Side-chain substitutions in a minibinder against a PBS lyase

The target was a PBS lyase from Methylobacteriaceae, possibly a single domain of the full protein. Its site was a largely helical surface on which aromatic and aliphatic side chains lay among acidic and basic ones.

Target sequence: MSNDVEGLLARAVIGLDDECASAPDDMSGWRAIVRLRDRASRDVLDACLAACADADPLKRRVAAIVLGELGDSQVGSPVFGEERFRGLMDLLAAERAGAGDPDVMGAACTGLGRLHDPRAIPALLALRTYPEAAVRFGVMSGLSRHLGPHAPPAVLDALIALSADSDEDVRDWATFALGEHVEIDTPTVRAALHARLDDPYVEARHEAIEGLAKRGDPLVLPVLIRELCRGVAPKLLDAAAALATPDLCDALAAAGRDGAIFQAHHGPVDLTDDWLEAKRACGC

The binder was a 64-residue miniprotein with four helices.

Starting sequence: MSEIYELARKLVKIIKESPNLTEEEKKELIKIVAKYPSKVIKFLKFGPKNPDEAEKKFYDILRK

The two are predicted to dock like this:
């Protein structure tokens, strides 16, 4: 195991030590993870498999992330796919048998989804109601990678249930996954998206609005008009362009009356081009 | 207000100051952060979500 790989693992651990209180310092922890992932070598694989047994849960969590992402930029079959799959499955089983760190479990579930190996689906489904939201988020993330026209019905059913989860991030991301897969357009999926149209979390509401608009669901129109009365937002303009109906012209004009500026959390964002495109699509 | 949105502001500053991005690329990435504020930050902290062009661009910035 090279000293360079251990140095990158240590930097990744330091960068993730501060979970949600502040940003990683200059993003250096995530740069270390990216460098490990892109190296895609046996020494990285072996170091991460060994780190899955480390006493420090942050090191186990970093190992799960890197095992899930190893060689992502390469075309073709996953690099070290069987070893990564077995390593992540063994890590998840060990966490469940012991004290169980929910962030490690969540990362292992996400990583299993990244491998696109359907053998992980039963393990992910078994954890879909786990008490800690970090685990349910990893289950949602992992299962979403198996959505598609051939998805097992149990995967779709679990994501529909997770779109109603008590945790706002689980709901938001499950709703995003359901909305994004416009090829899966059943009454049950539309009902799940409709249920999120008055979600207290604005990001989940906007995912549902765009998901229904991309399906041409006319029942979203009054909700989209109501949201546009509050001003422009990126997903609202994309939803308007997808519905492409002149019934939105008054709402679009009102939304952009004082300029098409979105007050994002990171500051104002000029959406004039997106607003003009939505108006064009609607025939305004 | 939340720590995640504080991180979104920091990410936008990194994008604006990048010497390797065109002004059009900066504009596009800033709109993506505006469109997915909590998802971009949560994705960066918990690993990639979808293999799409926006995700790839954020990972390319992180390599620098």
């Amino acid at each position: 195991m090279s000293n360079d790989v251990e140095g990158l693992l240590a930097r990744a651990v330091i960068g993730l030590d501060d979970e949600c209180a502040s940003a990683p310092d200059d993003m250096s922890g995530w740069r270390a993870i990216v460098r490990l992932r892109d190296r895609a070598s046996r020494d990285v694989l072996d170091a991460c498999l060994a780190a899955c047994a480390d006493a420090d849960p942050l090191k186990r969590r970093v190992a799960a992330i890197v095992l899930g992402e190893l060689g992502d930029s390469q075309v073709g079959s996953p690099v070290f796919g069987e070893e990564r799959f077995r390593g992540l499955m063994d890590l998840l089983a060990a966490e469940r048998a012991g004290a169980g760190d929910p962030d490690v479990m969540g990362a292992a579930c996400t990583g299993l989804g990244r491998l696109h190996d359907p053998r992980a689906i039963p393990a992910l489904l078994a954890l879909r109601t786990y008490p800690e939201a970090a685990v349910r988020f990893g289950v949602m993330s992992g299962l979403s990678r198996h959505l598609g026209p051939h998805a097992p019905p149990a995967v779709l059913d679990a994501l529909i249930a997770l779109s109603a989860d008590s945790d706002e991030d689980v709901r938001d991301w499950a709703t995003f996954a359901l909305g994004e897969h416009v090829e899966i357009d059943t009454p049950t999926v539309r009902a799940a998206l409709h249920a999120r149209l008055d979600d207290p979390y604005v990001e989940a509401r906007h995912e549902a609005i765009e998901g229904l608009a991309k399906r041409g669901d006319p029942l979203v129109l009054p909700v989209l008009i109501r949201e546009l009365c509050r001003g422009v937002a990126p997903k609202l303009l994309d939803a308007a362009a997808a519905l492409a109906t002149p019934d939105l012209c008054d709402a679009l004009a009102a939304a952009g009356r004082d300029g098409a500026i979105f007050q994002a959390h990171h500051g104002p964002v000029d959406l004039t081009d997106d607003w003009l495109e939505a108006k064009r699509a609607c025939g305004c | 207000m939340s720590e995640i949105y504080e991180l979104a502001r920091k990410l936008v500053k990194i994008i604006k100051e990048s010497p390797n991005l065109t002004e059009e690329e900066k504009k596009e990435l800033i709109k993506i952060v505006a469109k997915y504020p909590s998802k971009v930050i949560k994705f960066l902290k918990f690993g990639p979500k979808n293999p799409d062009e926006a995700e790839k661009k954020f990972y390319d910035i992180l390599r620098k």

All structures and binding changes described here were predicted by computation, not observed in experiments. Each mutant was made from the best design so far, and its substitutions were carried forward only if it improved on that design.

In the R9D+K64R mutant, predicted recognition of the target was intact. Arg9, in binder helix 1, had rested against target His266; aspartate kept that contact, hydrogen-bonded to the residue's backbone and reached target His265. Binder residue 64 only grazed target Arg31 in either form. Contacts lost by binder Val33, Ala34 and Pro37 may have offset the gains.

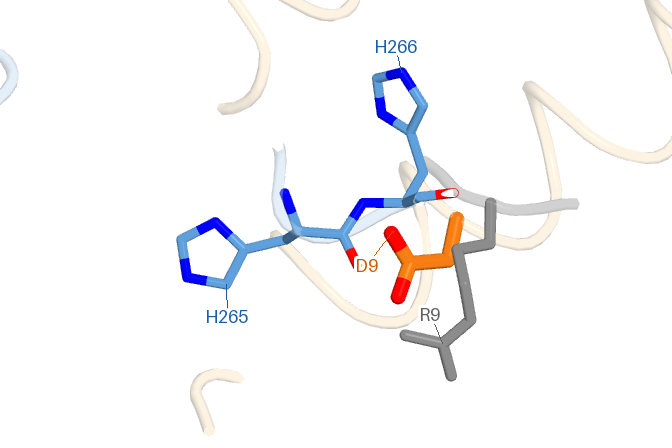
R9D is shown with target His265 and His266, with the old side chain gray, the new one orange and target residues blue. The close-ups each come from a single predicted structure, whose polar contacts are dashed; a bond that most other predictions lack is treated as absent in the text.

There was reason to expect that I30V made binding neither stronger nor weaker. Both side chains, in helix 2, merely brushed target His266 and Val269, so removing a methyl group probably sacrificed little.

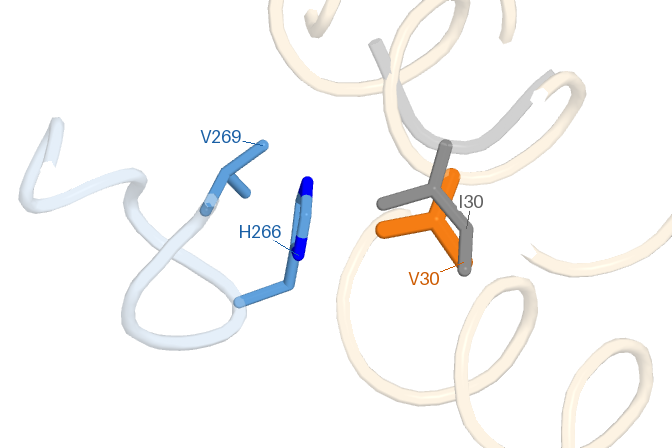
I30V is shown with target His266 and Val269.

For the binder carrying K42R+K49P, the modelled association was favored over that of the starting design. In helix 3, Arg42 preserved the lysine's salt bridge to target Asp169. In the following loop, Pro49 kept contact with target Arg145 and Trp173, while adding packing against Ser141 and a backbone hydrogen bond to Ser144. Proline may have stiffened the loop in a useful shape, although neither substitution was tested alone. Both were carried forward.

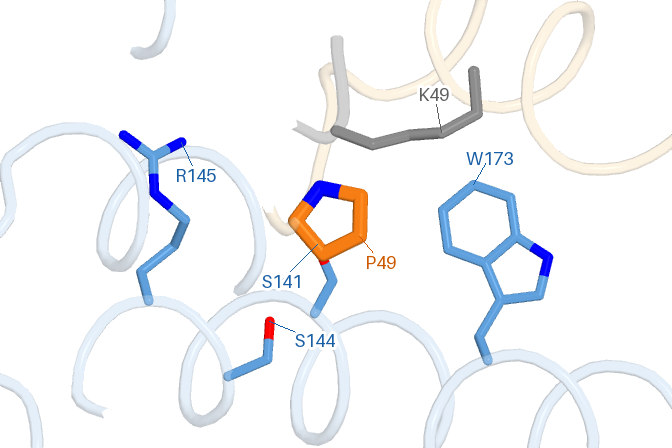
K49P is shown with target Ser141, Ser144, Arg145 and Trp173.

The P48W mutant, set against the best design so far, was predicted to be a far stronger binder. Loop residue Pro48 had leaned on target Arg114 and made a backbone hydrogen bond to Arg145. Trp48 instead made backbone hydrogen bonds to target Glu69 and Arg114, while binder Lys45 left target Trp30 for Arg61 and Asp103. These changes suggested a local rearrangement, but revealed no clear role for the indole ring itself. Trp48 was retained.

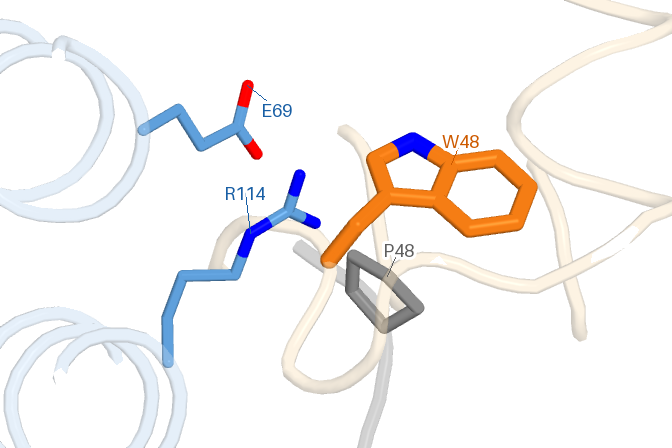
P48W is shown with target Glu69 and Arg114.

Under F46K, the computed affinity moved sharply downward. Phe46, in helix 3, had nestled among target Asp103, Gly106, Ala107, Ala134 and Phe137. Lysine offered only a salt bridge to Asp103, apparently poor compensation for an aromatic ring covering a mostly nonpolar patch.

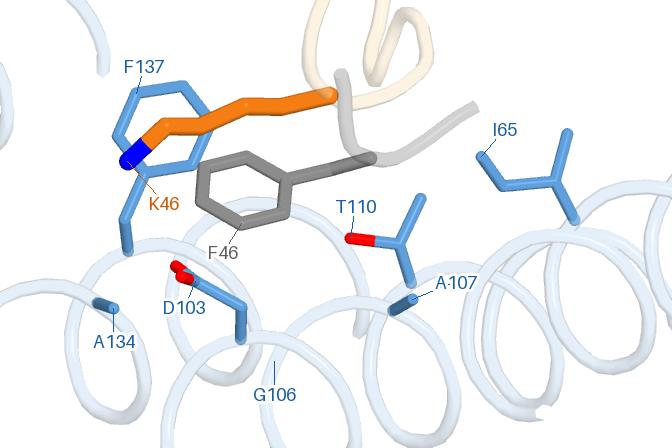
F46K is shown with target Asp103, Gly106, Ala107, Ala134 and Phe137.

In the R9Q+F46K mutant, predicted recognition was far poorer. Binder Gln9 reproduced the arginine's contacts with target His265 and His266, whereas Lys46 retained only target Phe137 from the ring's former surroundings. The result for F46K alone made that substitution the likely cause.

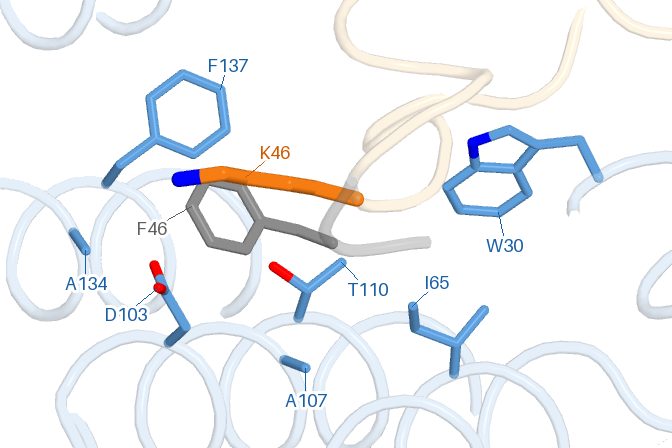
F46K is shown with target Asp103, Ala107, Ala134 and Phe137.

I14V+F46K was expected to make binding much weaker. In helix 1, residue 14 exchanged target Met27 for Pro24 and Asp25. Binder Lys46 scarcely reached target Trp30, Arg61 and Asp103, and the missing phenylalanine again seemed sufficient to explain the decline.

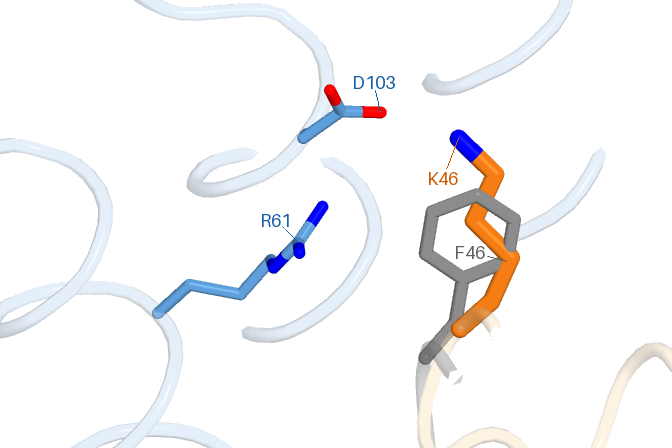
F46K is shown with target Arg61 and Asp103, with the old binder laid onto the new pose.

With F43Q, the modelled association was on par with that of the best design so far. Phe43, in helix 3, had touched target Phe137 and Trp173, and glutamine kept only the latter. Unlike position 46, this position appeared not to require a ring.

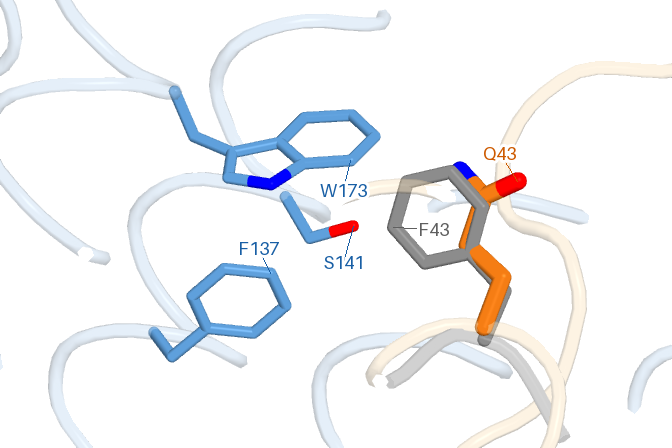
F43Q is shown with target Phe137, Ser141 and Trp173.

The L62F mutant was predicted to be a weaker binder than the best design so far. Leu62, in helix 4, had fitted against target Met27, Trp30, Arg31 and Val34. Phenylalanine reached the same residues but lost the backbone hydrogen bond to Arg31. Both side chains were hydrophobic, so the difficulty probably lay in the ring's bulk and shape.

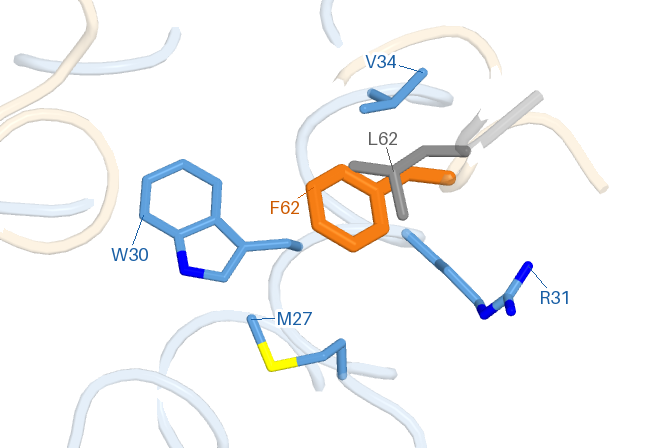
L62F is shown with target Met27, Trp30, Arg31 and Val34.

Under Y5H+K39F, the computed affinity fell. In helix 1, His5 stayed against target His265 and hydrogen-bonded to it, giving up the tyrosine's bond to target Glu203. In helix 3, Lys39 had lain against target Trp173, but Phe39 found no lasting partner. Acidic target residues nearby may have suited lysine better, though either substitution could have been responsible.

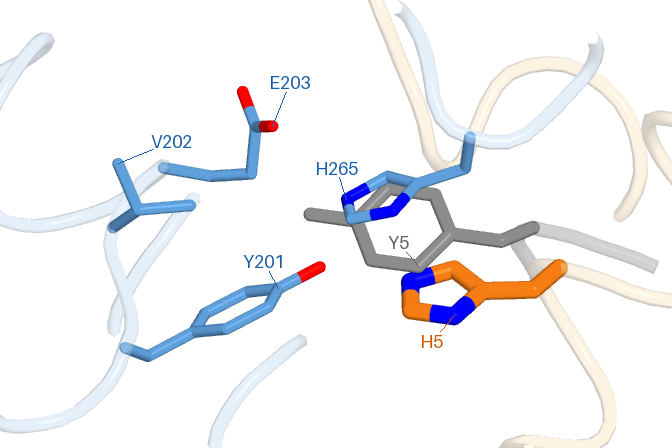
Y5H is shown with target Tyr201, Val202, Glu203 and His265.

In the F46K+L62F mutant, predicted recognition was much poorer. Binder Lys46 again traded broad packing for a salt bridge to target Asp103, and Phe62 kept only target Met27 among the leucine's partners. Each substitution had been unfavorable alone, and neither rescued the other.

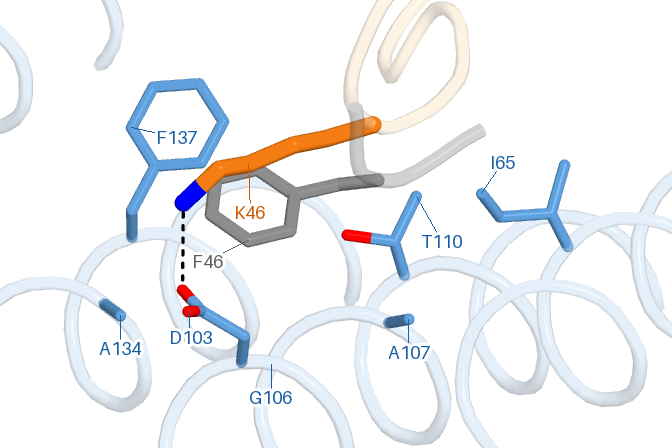
F46K is shown amid target Asp103, Gly106, Ala107, Ala134 and Phe137.

There was reason to expect that L44H+K64G weakened binding. Leu44, in helix 3, had packed against target Trp30; histidine instead met target Leu16 and made a backbone hydrogen bond to Trp30. Binder residue 64 remained marginal to target Arg31. Lost nonpolar packing was a plausible cause, but an effect of the glycine could not be excluded.

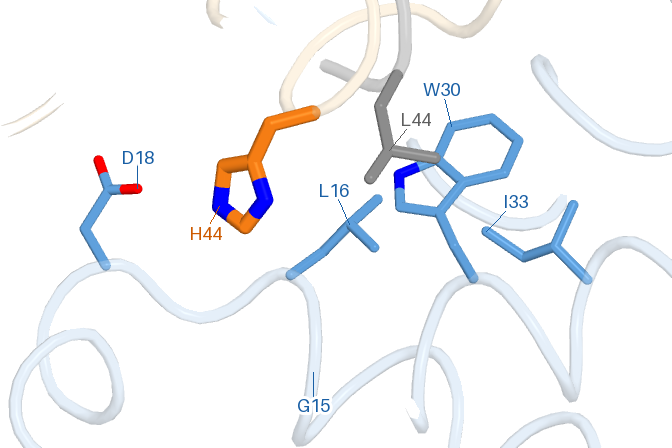
L44H is shown with target Leu16 and Trp30.

For the binder carrying F43V+L44V, the modelled association was disfavored relative to the best design so far. Residue 43 left target Phe137 and Trp173 for Trp30, which the shortened residue 44 now hardly reached. Valine's short reach and modest helix propensity may both have mattered, and the two substitutions' effects were not separated.

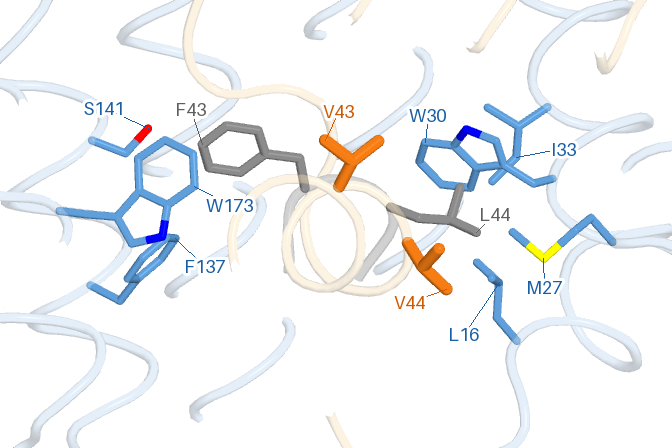
F43V+L44V is shown with target Leu16, Met27, Trp30, Phe137 and Trp173.

The L7P mutant, set against the best design so far, was predicted to be an equivalent binder. Neither residue at this helix 1 position held a stable contact with the target, which may explain the tolerance. Proline ordinarily disrupts helices, however, and the result did not establish that folding stability was preserved.

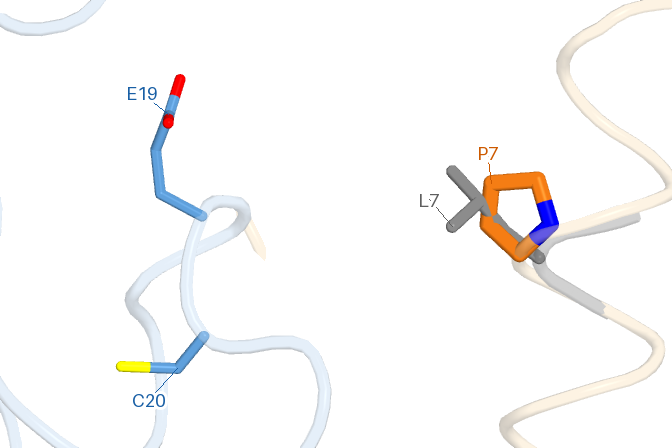
L7P is shown with target Glu19 and Cys20.

Under R42K+N50L, the computed affinity moved upward. The restored Lys42 kept the salt bridge to target Asp169 and packed against that residue instead of Phe137. Loop residue Asn50 had contacted target Arg145, whereas leucine only skimmed Trp173. The binder also shifted, bringing its Ala34 against target Pro234, its Pro37 against target His266 and its Ser38 into a hydrogen bond with target Tyr201, while some other contacts were lost. This repositioning may explain the gain better than either side chain's own contacts. Both substitutions were carried forward.

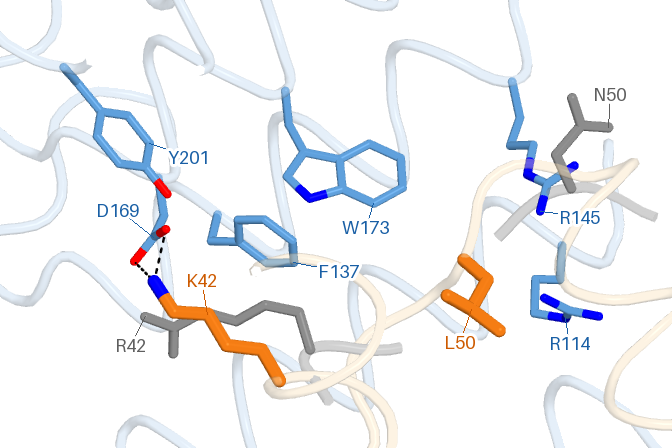
R42K+N50L is shown with target Phe137, Arg145, Asp169, Trp173 and Tyr201.

In the Y59K mutant, predicted recognition was essentially unchanged. Tyr59, in helix 4, had lain against target Val34, Arg37 and Glu69, hydrogen-bonding to the last. Lysine touched target Trp30 and Val34 and formed a salt bridge with Glu69, but approached the positive Arg37 and Arg114. Attraction and repulsion may have cancelled, and the tyrosine stayed.

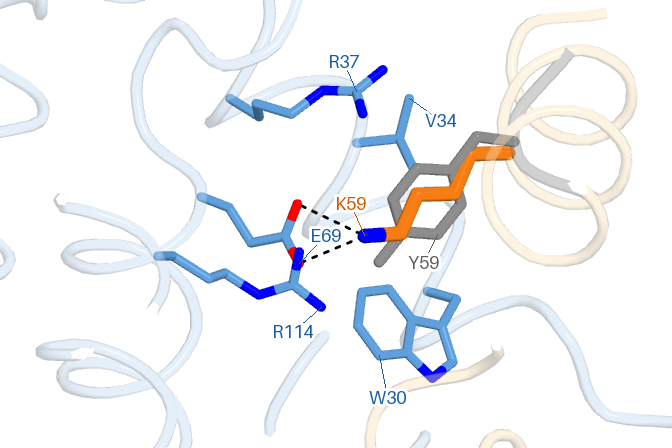
Y59K is shown with target Trp30, Val34, Arg37, Glu69 and Arg114.

A34M+P37N was expected to make binding far weaker. In helix 2, Met34 touched target His266 and Val269 but lost the alanine's contact with Pro234 and backbone hydrogen bond to His266. In helix 3, Asn37 gained a hydrogen bond to target Glu203 but lost the proline's contact with His266. The binder shifted, and its Tyr5 and the backbone of its Ser38 lost their bonds to Glu203. Compact residues may have been needed for a close fit here, although neither substitution was examined alone.

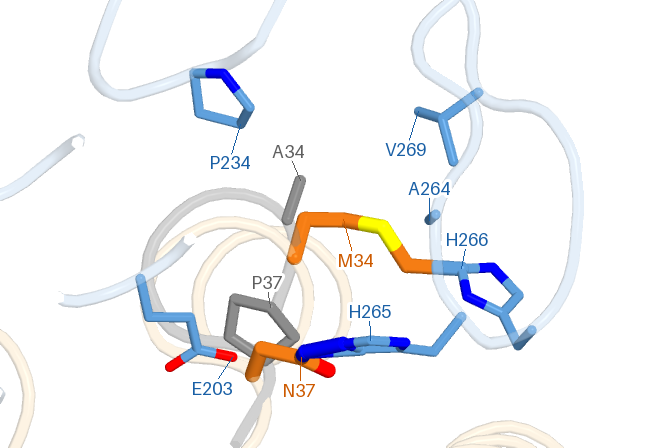
A34M+P37N is shown with target Glu203, Pro234, His266 and Val269.

The best design overall was therefore the one produced by R42K+N50L. It differed from the start by P48W+K49P+N50L and was predicted to bind far better, with a confidently modelled interface.

Final sequence: MSEIYELARKLVKIIKESPNLTEEEKKELIKIVAKYPSKVIKFLKFGWPLPDEAEKKFYDILRK

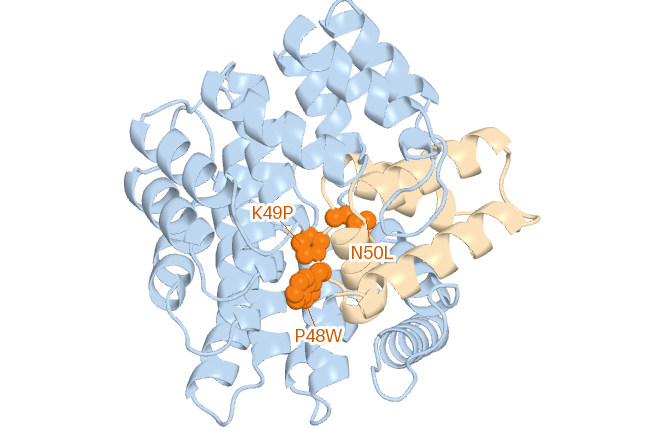
The final complex is shown with the target pale blue, the binder pale orange and the side chains that differ from the start as orange spheres.

The predictions favored a binder loop of Trp48, Pro49 and Leu50, with only the tryptophan's benefit demonstrated in isolation. They favored leucines at binder positions 44 and 62, facing the nonpolar surface around target Met27 and Trp30, and compact Ala34 and Pro37 near target His266. Binder Phe46 was consistently preferred to lysine, although it was not among the final model's steady contacts.

Around this packing, the favored design placed hydrogen-bonding Tyr5 and Ser38 beside target Glu203. Its Lys27, Lys31, Lys35, Lys39, Lys42 and Arg63 paired with target carboxylates, and its Asp52 and Glu55 with target arginines, though most of these pairs went untested. Binder positions 7, 9, 30, 43, 59 and 64 tolerated at least one replacement. The predictions argued against lysine at 46, phenylalanine at 62, and the pairs Y5H+K39F, L44H+K64G, F43V+L44V and especially A34M+P37N. A new salt bridge or hydrogen bond repeatedly failed to make up for the loss of well-fitted packing.